# Fitting an antibody Fv to a membrane protein insertion factor

The starting design is an antibody Fv set against a putative membrane protein insertion efficiency factor from Phenylobacterium zucineum. Every structure and binding effect described here is predicted by computation, not measured.

Target: MNLYESCVRGALRAYKLTLSPLIGRQCRFFPTCSEYAAEALIGHGPVRGSWLTVRRLCRCHPWGPSGWDPPPPPRRKGAKWTCET

Starting design: VH: QVQLVESGGGVVRPGRSLRLSCAASGFTLKYYEMNWVRQAPGKGLEWVAYISPYTGTRYYRDSVKGRFTISRDDSKNTLYLQMNSLRTEDTAVYYCARDRGPYPDEDYYASLLAVWGLGTTVTVSS VL: DIVMTQSPLSLSVTPGEPASISCRSSQSLVHYNGYNRLDWYLQKPGHSPQLLIYLASYRYSGVPDRFSGSGSGTEYTLKISRVEAEDVGVYYCMQRYGPSYTFGQGTKLEIK

Predicted structure:
Amino acid sequence: MNLYESCVRGALRAYKLTLSPLIGRQCRFFPTCSEYAAEALIGHGPVRGSWLTVRRLCRCHPWGPSGWDPPPPPRRKGAKWTCET
Amino acid sequence: QVQLVESGGGVVRPGRSLRLSCAASGFTLKYYEMNWVRQAPGKGLEWVAYISPYTGTRYYRDSVKGRFTISRDDSKNTLYLQMNSLRTEDTAVYYCARDRGPYPDEDYYASLLAVWGLGTTVTVSS
Amino acid sequence: DIVMTQSPLSLSVTPGEPASISCRSSQSLVHYNGYNRLDWYLQKPGHSPQLLIYLASYRYSGVPDRFSGSGSGTEYTLKISRVEAEDVGVYYCMQRYGPSYTFGQGTKLEIK
């Protein structure tokens, strides 16, 4: 686990222990936006993870869609990506 | 080859605890979403718990929330289900199931519960 | 929770004839990306469940082409074009739209 992943995990844990109970559940999706962000940033790295997170935040509003919306799996080593080879 | 093998099932009285193990081989567990699914004798399938790959975010069905804990040990490549305060309605065969993850194992379109363990039987009776 | 209702609950079929199993959800399973979040599983007697169809219509690797899935929104159908003896078991639909995954009651397929 590198420094970046440790920082992202730490930030999520700190948010869940401090701010999340105070703010309450505002996101219409599962996982929540903070959980999505941490998964995306660790799984996809800072650039693509941030992009995925921004796109998720745009969907997460009172009048938007809801449901199960985890980040997509990251591109895997040496295997077929469904949209690319 | 990709394989999941559950263990730790048994017969216990209500109120007691059990810990189920699901040993994974042929893939690295920590990169996959993982689930526990159960099936009561003569009944249908019932989802129990979920754990996410990178952050370990957990979700549970309402009837087990607060009593069961899904976890994993990446060094042993093993998924766990800690079951506390067992009730007779928890009697079932428990399966671990691999969900979405990075390839090369599967197309991410097919990341749903595509790899299942053999199951381990938990009987809670007085 | 999203309730999944299967019909019929039991089905007897002569080998070589088609079979059809329907699944209805209490709400739409259409994801914002357009995919239907509905899967089909078969549990053969004495075995673990196995995935047949994912996202309503896609066959999982190794599943014979006699299995097909269709439907959208709240209604979905699994079809078997020619039932074989090895197809005996209980078929389940499962929704993956909500955080609490739910299965239908199961449809038992038997050979006449």

Numbering runs sequentially along each chain. Binder residues are marked heavy or light, and all others belong to the target.

Heavy CDR-H2 lies along the target helix bearing Glu35, Ala38, Glu39 and Ile42, while CDR-H3 meets the proline-rich stretch leading to Arg76. Light Tyr32 rests on Phe29, Arg59, Pro65 and Asp69. The two chains converge on target Trp68, surrounding it with heavy Tyr50 and Tyr59 and light Tyr97, Pro99 and Tyr101.

## The surroundings of target Trp68

Problem 1. What does light His31→Lys do in CDR-L1?

Solution. It is computed to be unfavorable. The histidine only grazes Trp68 and Asp69. A lysine might be expected to pair with that aspartate, but the variant cannot be placed reliably, so contacts offer no explanation.

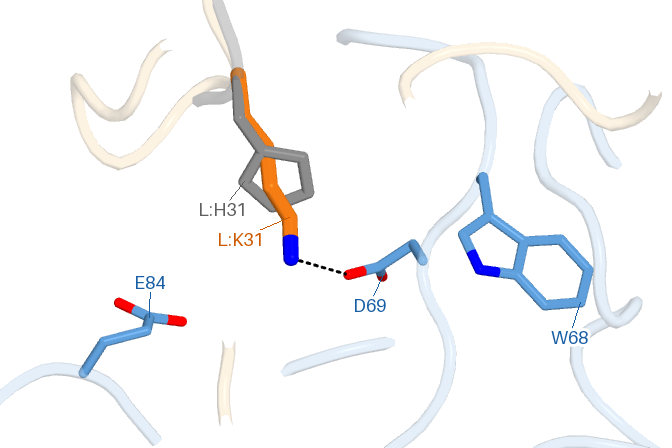
Light His31→Lys with target Trp68 and Asp69, the old side chain in gray, the new in orange and target residues in blue. Dashes in these pictures mark polar contacts in a single prediction; a bond that most other predictions lack is treated as absent in the text.

Problem 2. What happens with heavy Tyr59→Val in CDR-H2 and light Tyr32→Ser in CDR-L1?

Solution. The predicted effect is negative. Heavy Tyr59 covers Phe30, Pro31 and Trp68 and hydrogen-bonds to Glu35; light Tyr32 likewise combines packing with bonds to Arg59 and Asp69. The new arrangement is uncertain, but small side chains probably cannot do both jobs. Either substitution could be responsible.

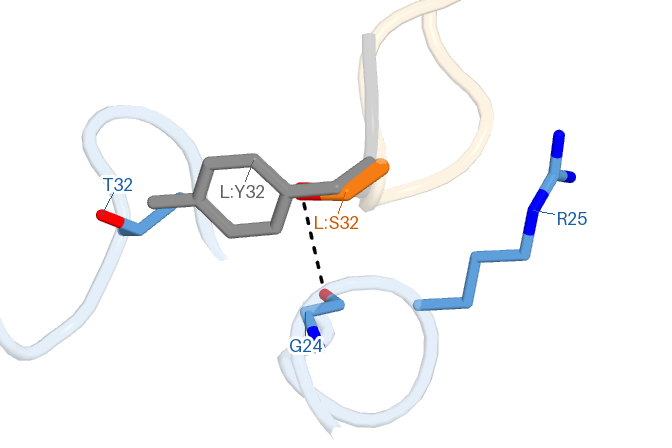
Light Tyr32→Ser with target Gly24, Arg25 and Thr32, the old binder overlaid on the new pose.

Problem 3. How do heavy Asp107→Gln in CDR-H3 and light Pro99→Val in CDR-L3 fare?

Solution. They are predicted to be neutral. The valine takes over the proline's packing against Phe30 and Trp68, one small nonpolar group for another. The glutamine hydrogen-bonds to Thr82, where the aspartate has no lasting partner, without net benefit. The starting design remains the running best.

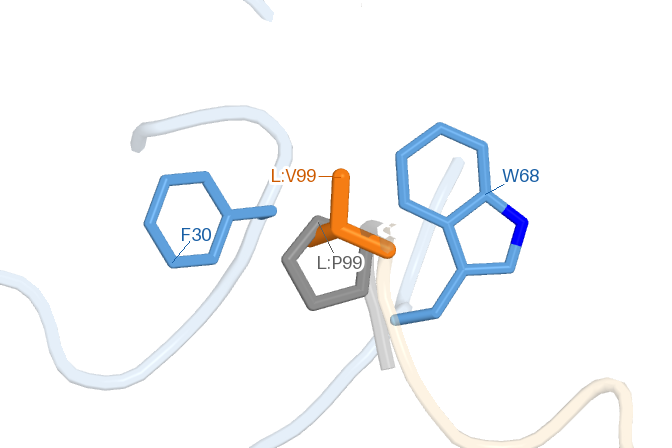
Light Pro99→Val with target Phe30 and Trp68.

Problem 4. What of light Arg96→His and light Tyr101→Phe, both in CDR-L3?

Solution. The pair is slightly favored by the calculation and enters the running best. Light position 96 only brushes Trp68 with either residue. Light Phe101 packs against Trp68 in place of the tyrosine's hydrogen bond, while light Pro99 loses its packing there. A plain ring may suit the indole, but this round cannot separate the two substitutions.

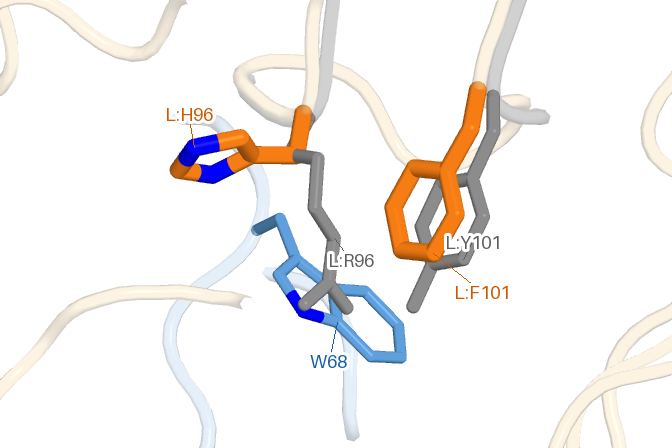
Light Tyr101→Phe and light Arg96→His with target Trp68.

## The target helix and the proline-rich stretch

Problem 5. What follows from heavy Tyr50→Glu, Ser52→Arg and Tyr54→Phe in CDR-H2?

Solution. The computed result is essentially unchanged. The glutamate still touches Trp68, and the arginine replaces the serine's hydrogen bond to Glu39 with a salt bridge. However, the binder shifts, and Glu39 loses its contacts with heavy position 54 and its hydrogen bonds to heavy Thr55. Gains and losses plausibly cancel.

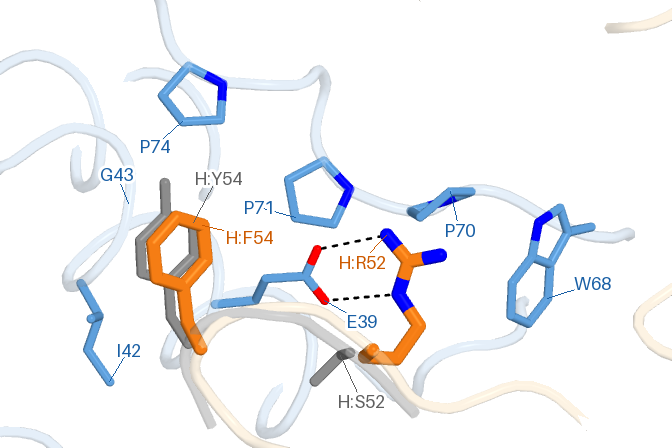
Heavy Tyr54→Phe and Ser52→Arg with target Glu39, Ile42, Trp68 and Pro74.

Problem 6. How does the design respond to heavy Pro104→Tyr in CDR-H3 with light Phe101→Pro?

Solution. The predicted effect is slightly negative. Heavy Pro104 touches Trp81 in the running best; the tyrosine adds a hydrogen bond there and reaches Arg76 and Cys83. Light Pro101, though, gives up the ring's contact with Trp68, and the binder moves. New contacts on the target's tail may not repay a loss at the center.

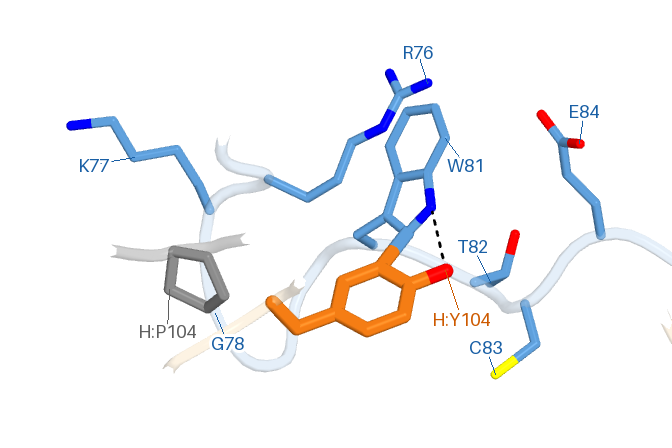
Heavy Pro104→Tyr with target Arg76, Trp81 and Cys83.

Problem 7. What about heavy Ser52→Tyr together with light Tyr32→Arg and light Arg37→Trp in CDR-L1?

Solution. This is predicted to be strongly deleterious, and no dependable structure emerges. The substitutions remove the serine bonded to Glu39, the tyrosine bonded to Arg59 and Asp69, and an arginine skimming Trp68. Crowding by the new rings or charge repulsion from Arg59 could contribute, but neither is established.

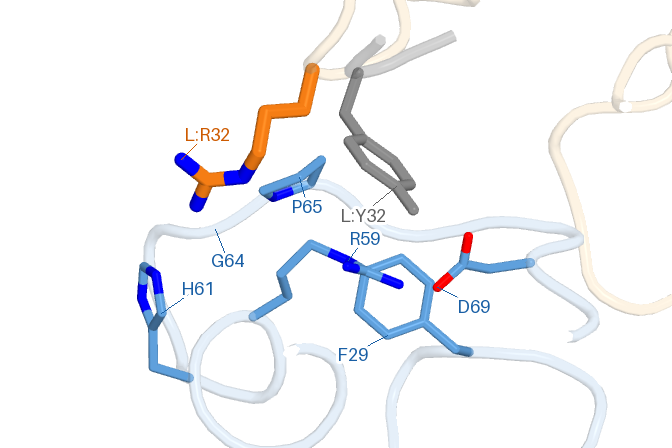
Light Tyr32→Arg with target Phe29, Arg59, Pro65 and Asp69.

Problem 8. Where do heavy Thr28→Asp in CDR-H1 and heavy Thr55→Arg in CDR-H2 lead?

Solution. They are disfavored by the calculation. Heavy Thr28 has no consistent contact, whereas heavy Thr55 sits against Ala38 and hydrogen-bonds to Glu39. Arginine may be too long for this close approach despite the nearby acid, although the variant's placement is too uncertain to tell.

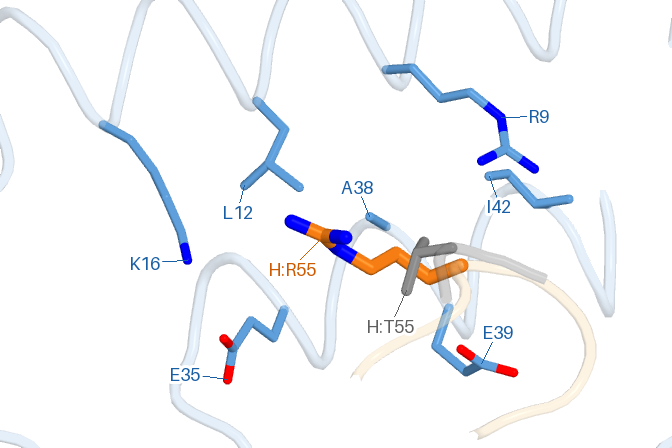
Heavy Thr55→Arg with target Glu35, Ala38 and Glu39.

Problem 9. What does heavy Glu106→Trp do in CDR-H3?

Solution. It is predicted to be neutral. The glutamate scarcely meets Arg75, while the tryptophan lies against Pro73. Aromatic rings often pack well on prolines, but heavy Tyr109 also leaves Pro72, so one such contact may simply replace another.

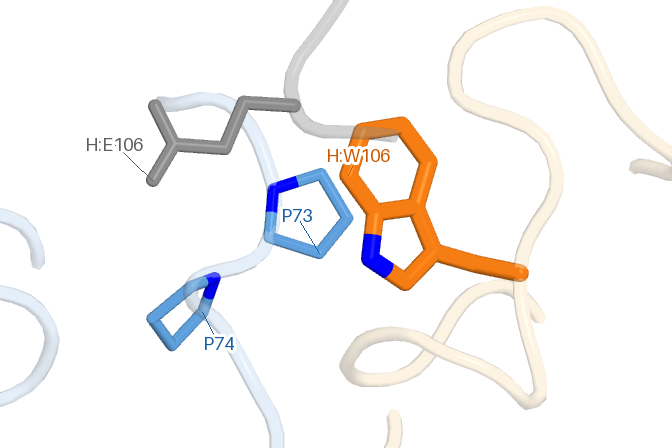
Heavy Glu106→Trp with target Pro73 and Pro74, the old binder overlaid on the new pose.

Problem 10. How do heavy Tyr54→Lys, heavy Tyr108→Leu and light Arg37→Val fare together?

Solution. They are computed to be strongly unfavorable. In the running best, heavy Tyr108 and light Arg37 only graze the target, but heavy Tyr54 spreads across Glu39, Ile42, Gly43 and Pro74. Losing that broad ring is a plausible cause, though it is not tested alone and the new contacts cannot be trusted.

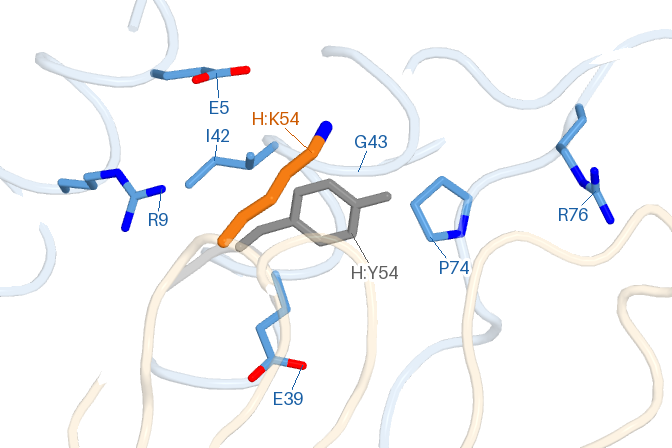
Heavy Tyr54→Lys with target Glu39, Ile42, Gly43 and Pro74.

Problem 11. What comes of heavy Gly101→Trp, Pro102→Glu and Asp105→Glu in CDR-H3?

Solution. The calculation finds little difference. The tryptophan covers Pro70, Pro72 and Pro73, far more than glycine can. Meanwhile heavy position 102 leaves Arg76, heavy Glu105 finds no stable partner, and the binder shifts, losing the bond from heavy Arg100 to the Pro71 backbone. The added packing seems only to offset these losses. The running best is still that of round 4.

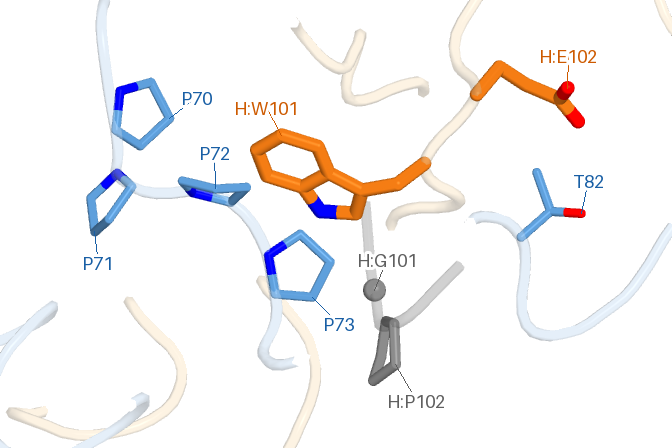
Heavy Gly101→Trp and Pro102→Glu with target Pro70 to Pro73 and Thr82, the old binder overlaid on the new pose.

## The light chain beside target Phe29 and Phe30

Problem 12. What does light His31→Phe do in CDR-L1?

Solution. It is predicted to be beneficial and joins the running best. The histidine, by now hydrogen-bonded to the Trp68 backbone, gives way to a ring that packs against Phe29, Gly67 and Asp69. Light Arg37 picks up a bond to that backbone, although light Tyr32 loses Asp69. Taken with the lysine of round 1, this suggests that the site prefers a nonpolar ring to a polar or positive side chain.

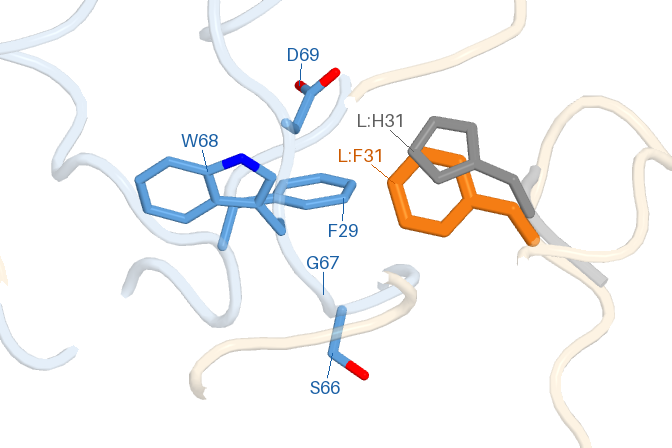
Light His31→Phe with target Phe29, Gly67, Trp68 and Asp69.

Problem 13. And light Gly98→Val in CDR-L3?

Solution. Its predicted effect is negligible, and it is not kept. Glycine hardly reaches Trp68, whereas valine rests against Phe30. There is apparently room for a side chain, but with heavy Pro53 and Thr57 losing helix contacts, filling it brings no net gain.

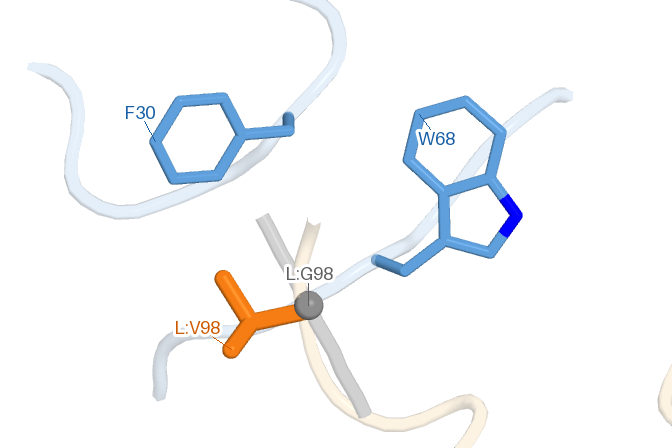
Light Gly98→Val with target Phe30 and Trp68.

## The heavy loops and their light chain neighbors

Problem 14. What happens when heavy Thr55→Ile is paired with light Phe31→His?

Solution. The pair is computed to be unfavorable. Isoleucine gives up the threonine's side-chain bond to Glu39, keeps the backbone bond and adds packing against Glu35. The histidine bonds to the Trp68 backbone again but loses the packing on Phe29, Gly67 and Asp69. Since this undoes round 12, the reversion is the likelier cause.

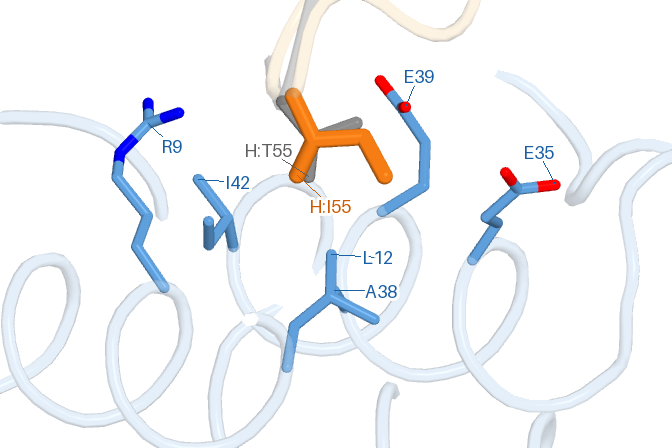
Heavy Thr55→Ile with target Glu35, Ala38 and Glu39.

Problem 15. What if heavy Thr55→Ile comes with heavy Lys30→Tyr in CDR-H1 and heavy Tyr109→His in CDR-H3?

Solution. The set is predicted to be neutral. Heavy Tyr30 hydrogen-bonds to Glu5 and Arg9, where the lysine has no regular partner, and heavy position 109 stays unengaged. The isoleucine meets Leu12, Glu35 and Ala38, but Glu39 loses bonds to heavy positions 52, 54 and 55, perhaps canceling the gains.

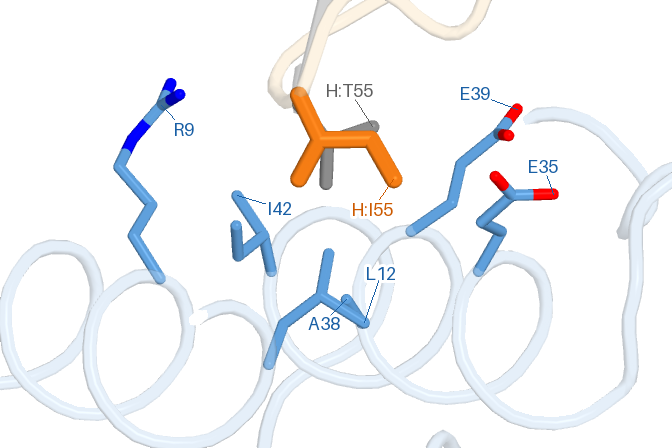
Heavy Thr55→Ile with target Leu12, Glu35, Ala38 and Glu39.

Problem 16. How do heavy Arg100→Asp and Pro102→Phe in CDR-H3 fare with light Arg37→Gln?

Solution. The predicted effect is negative. Both arginines bond to target backbone, the heavy one at Pro71 and the light one at Trp68, and neither shorter replacement does so. The binder shifts, with heavy Asp100 against Trp81 and heavy position 102 trading Arg76 for Glu84. The long hydrogen-bond donors may help hold the target loop in place.

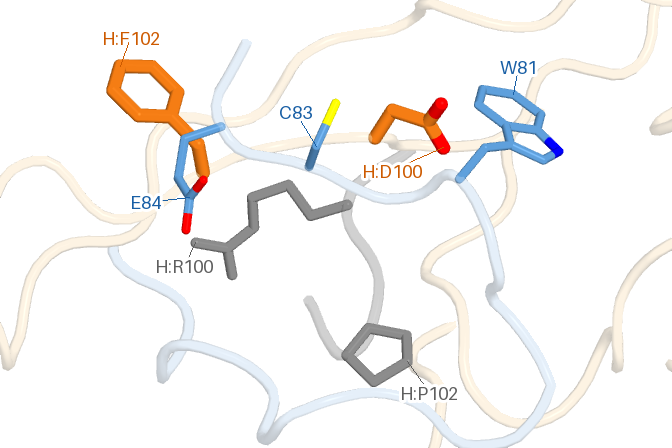
Heavy Arg100→Asp and Pro102→Phe with target Trp81, Cys83 and Glu84, the old binder overlaid on the new pose.

Problem 17. What results from heavy Tyr31→Asp in CDR-H1, heavy Thr55→Ile and light Gly98→Glu?

Solution. The combination is favored by the calculation and becomes the running best. The aspartate drops the tyrosine's contact with Arg76. The isoleucine lacks the threonine's hydroxyl but lies across Glu35, Ala38 and Glu39, keeping the backbone bond to Glu39. The glutamate reaches Phe30, which glycine does not.

Broader packing may help, but the contacts do not fully explain the gain. Heavy Tyr59 loses its bond to Glu35, the isoleucine also appears in an unfavorable and a neutral round, and a valine touching Phe30 makes no difference.

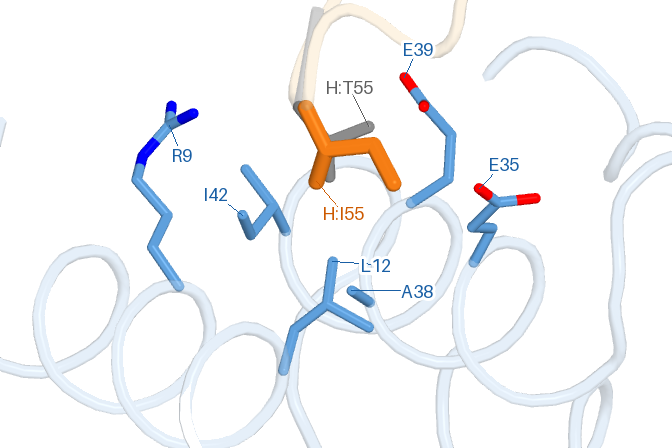
Heavy Thr55→Ile with target Glu35, Ala38, Glu39 and Ile42.

Problem 18. What does heavy Gly101→Leu do in CDR-H3?

Solution. It is predicted to be deleterious and is not kept. Leucine packs against Pro73 and Arg75, where glycine merely brushes Pro73. Yet heavy Arg100 loses its bond to Pro71, heavy Tyr54 its bond to Arg9, and heavy Tyr59 its packing on Pro31. These losses may outweigh the local gain. They cannot be the whole explanation, because round 11 shares them and comes out level with a larger tryptophan here, alongside two other substitutions.

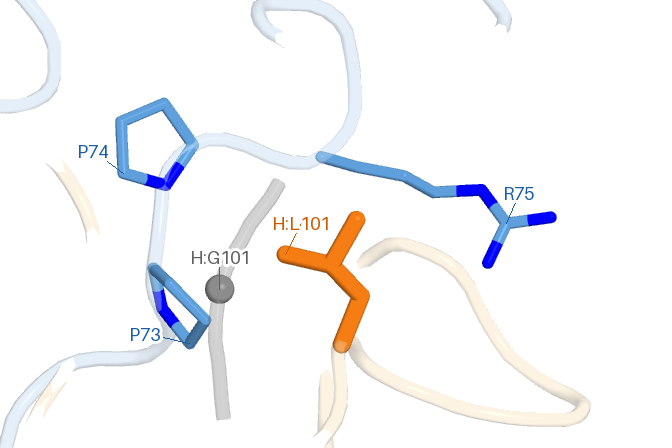
Heavy Gly101→Leu with target Pro73, Pro74 and Arg75, the old binder overlaid on the new pose.

## The whole interface

The best design overall comes from round 17. It carries heavy Tyr31→Asp and Thr55→Ile with light His31→Phe, Arg96→His, Gly98→Glu and Tyr101→Phe. It is computed to be far more favorable than the start, with moderate confidence in the modelled interface.

Final design: VH: QVQLVESGGGVVRPGRSLRLSCAASGFTLKDYEMNWVRQAPGKGLEWVAYISPYIGTRYYRDSVKGRFTISRDDSKNTLYLQMNSLRTEDTAVYYCARDRGPYPDEDYYASLLAVWGLGTTVTVSS VL: DIVMTQSPLSLSVTPGEPASISCRSSQSLVFYNGYNRLDWYLQKPGHSPQLLIYLASYRYSGVPDRFSGSGSGTEYTLKISRVEAEDVGVYYCMQHYEPSFTFGQGTKLEIK

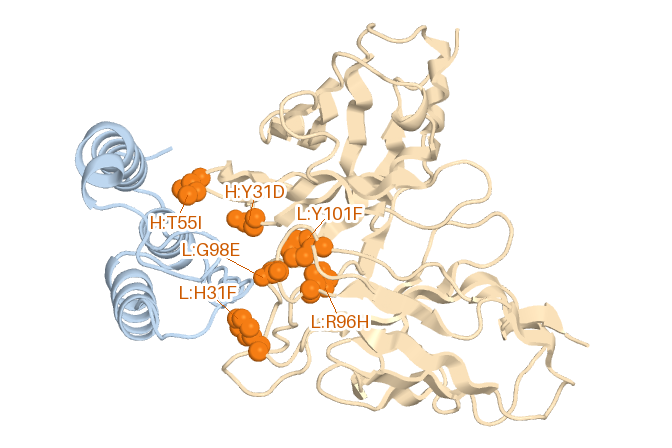
The final complex, with the target pale blue, the binder pale orange and side chains that differ from the start as orange spheres.

What, then, does this target want? The predictions favor aromatic packing around Trp68, Phe29 and Phe30, supplied by heavy Tyr50 and Tyr59 and light Phe31, Tyr32 and Phe101. The nonpolar ring at light position 31 has the clearest support, as the only gain traced to a single substitution.

Along the helix, they favor a small hydrogen-bonding residue at heavy position 52, a ring at heavy 54, and a compact branched side chain at heavy 55. Along the loop from Ser66 to Pro71, they favor keeping the bonds to target backbone made by heavy Arg100, light Arg37 and light Tyr97.

The predictions argue against lysine at light 31 and leucine at heavy 101. With less certainty, since these substitutions come in groups, they also disfavor stripping the rings from heavy 54, heavy 59, light 32 or light 101, and placing arginine at heavy 55. Extra CDR-H3 contacts with the proline-rich stretch or the tail bring no predicted gain in these rounds, so each new contact should be weighed against those it displaces.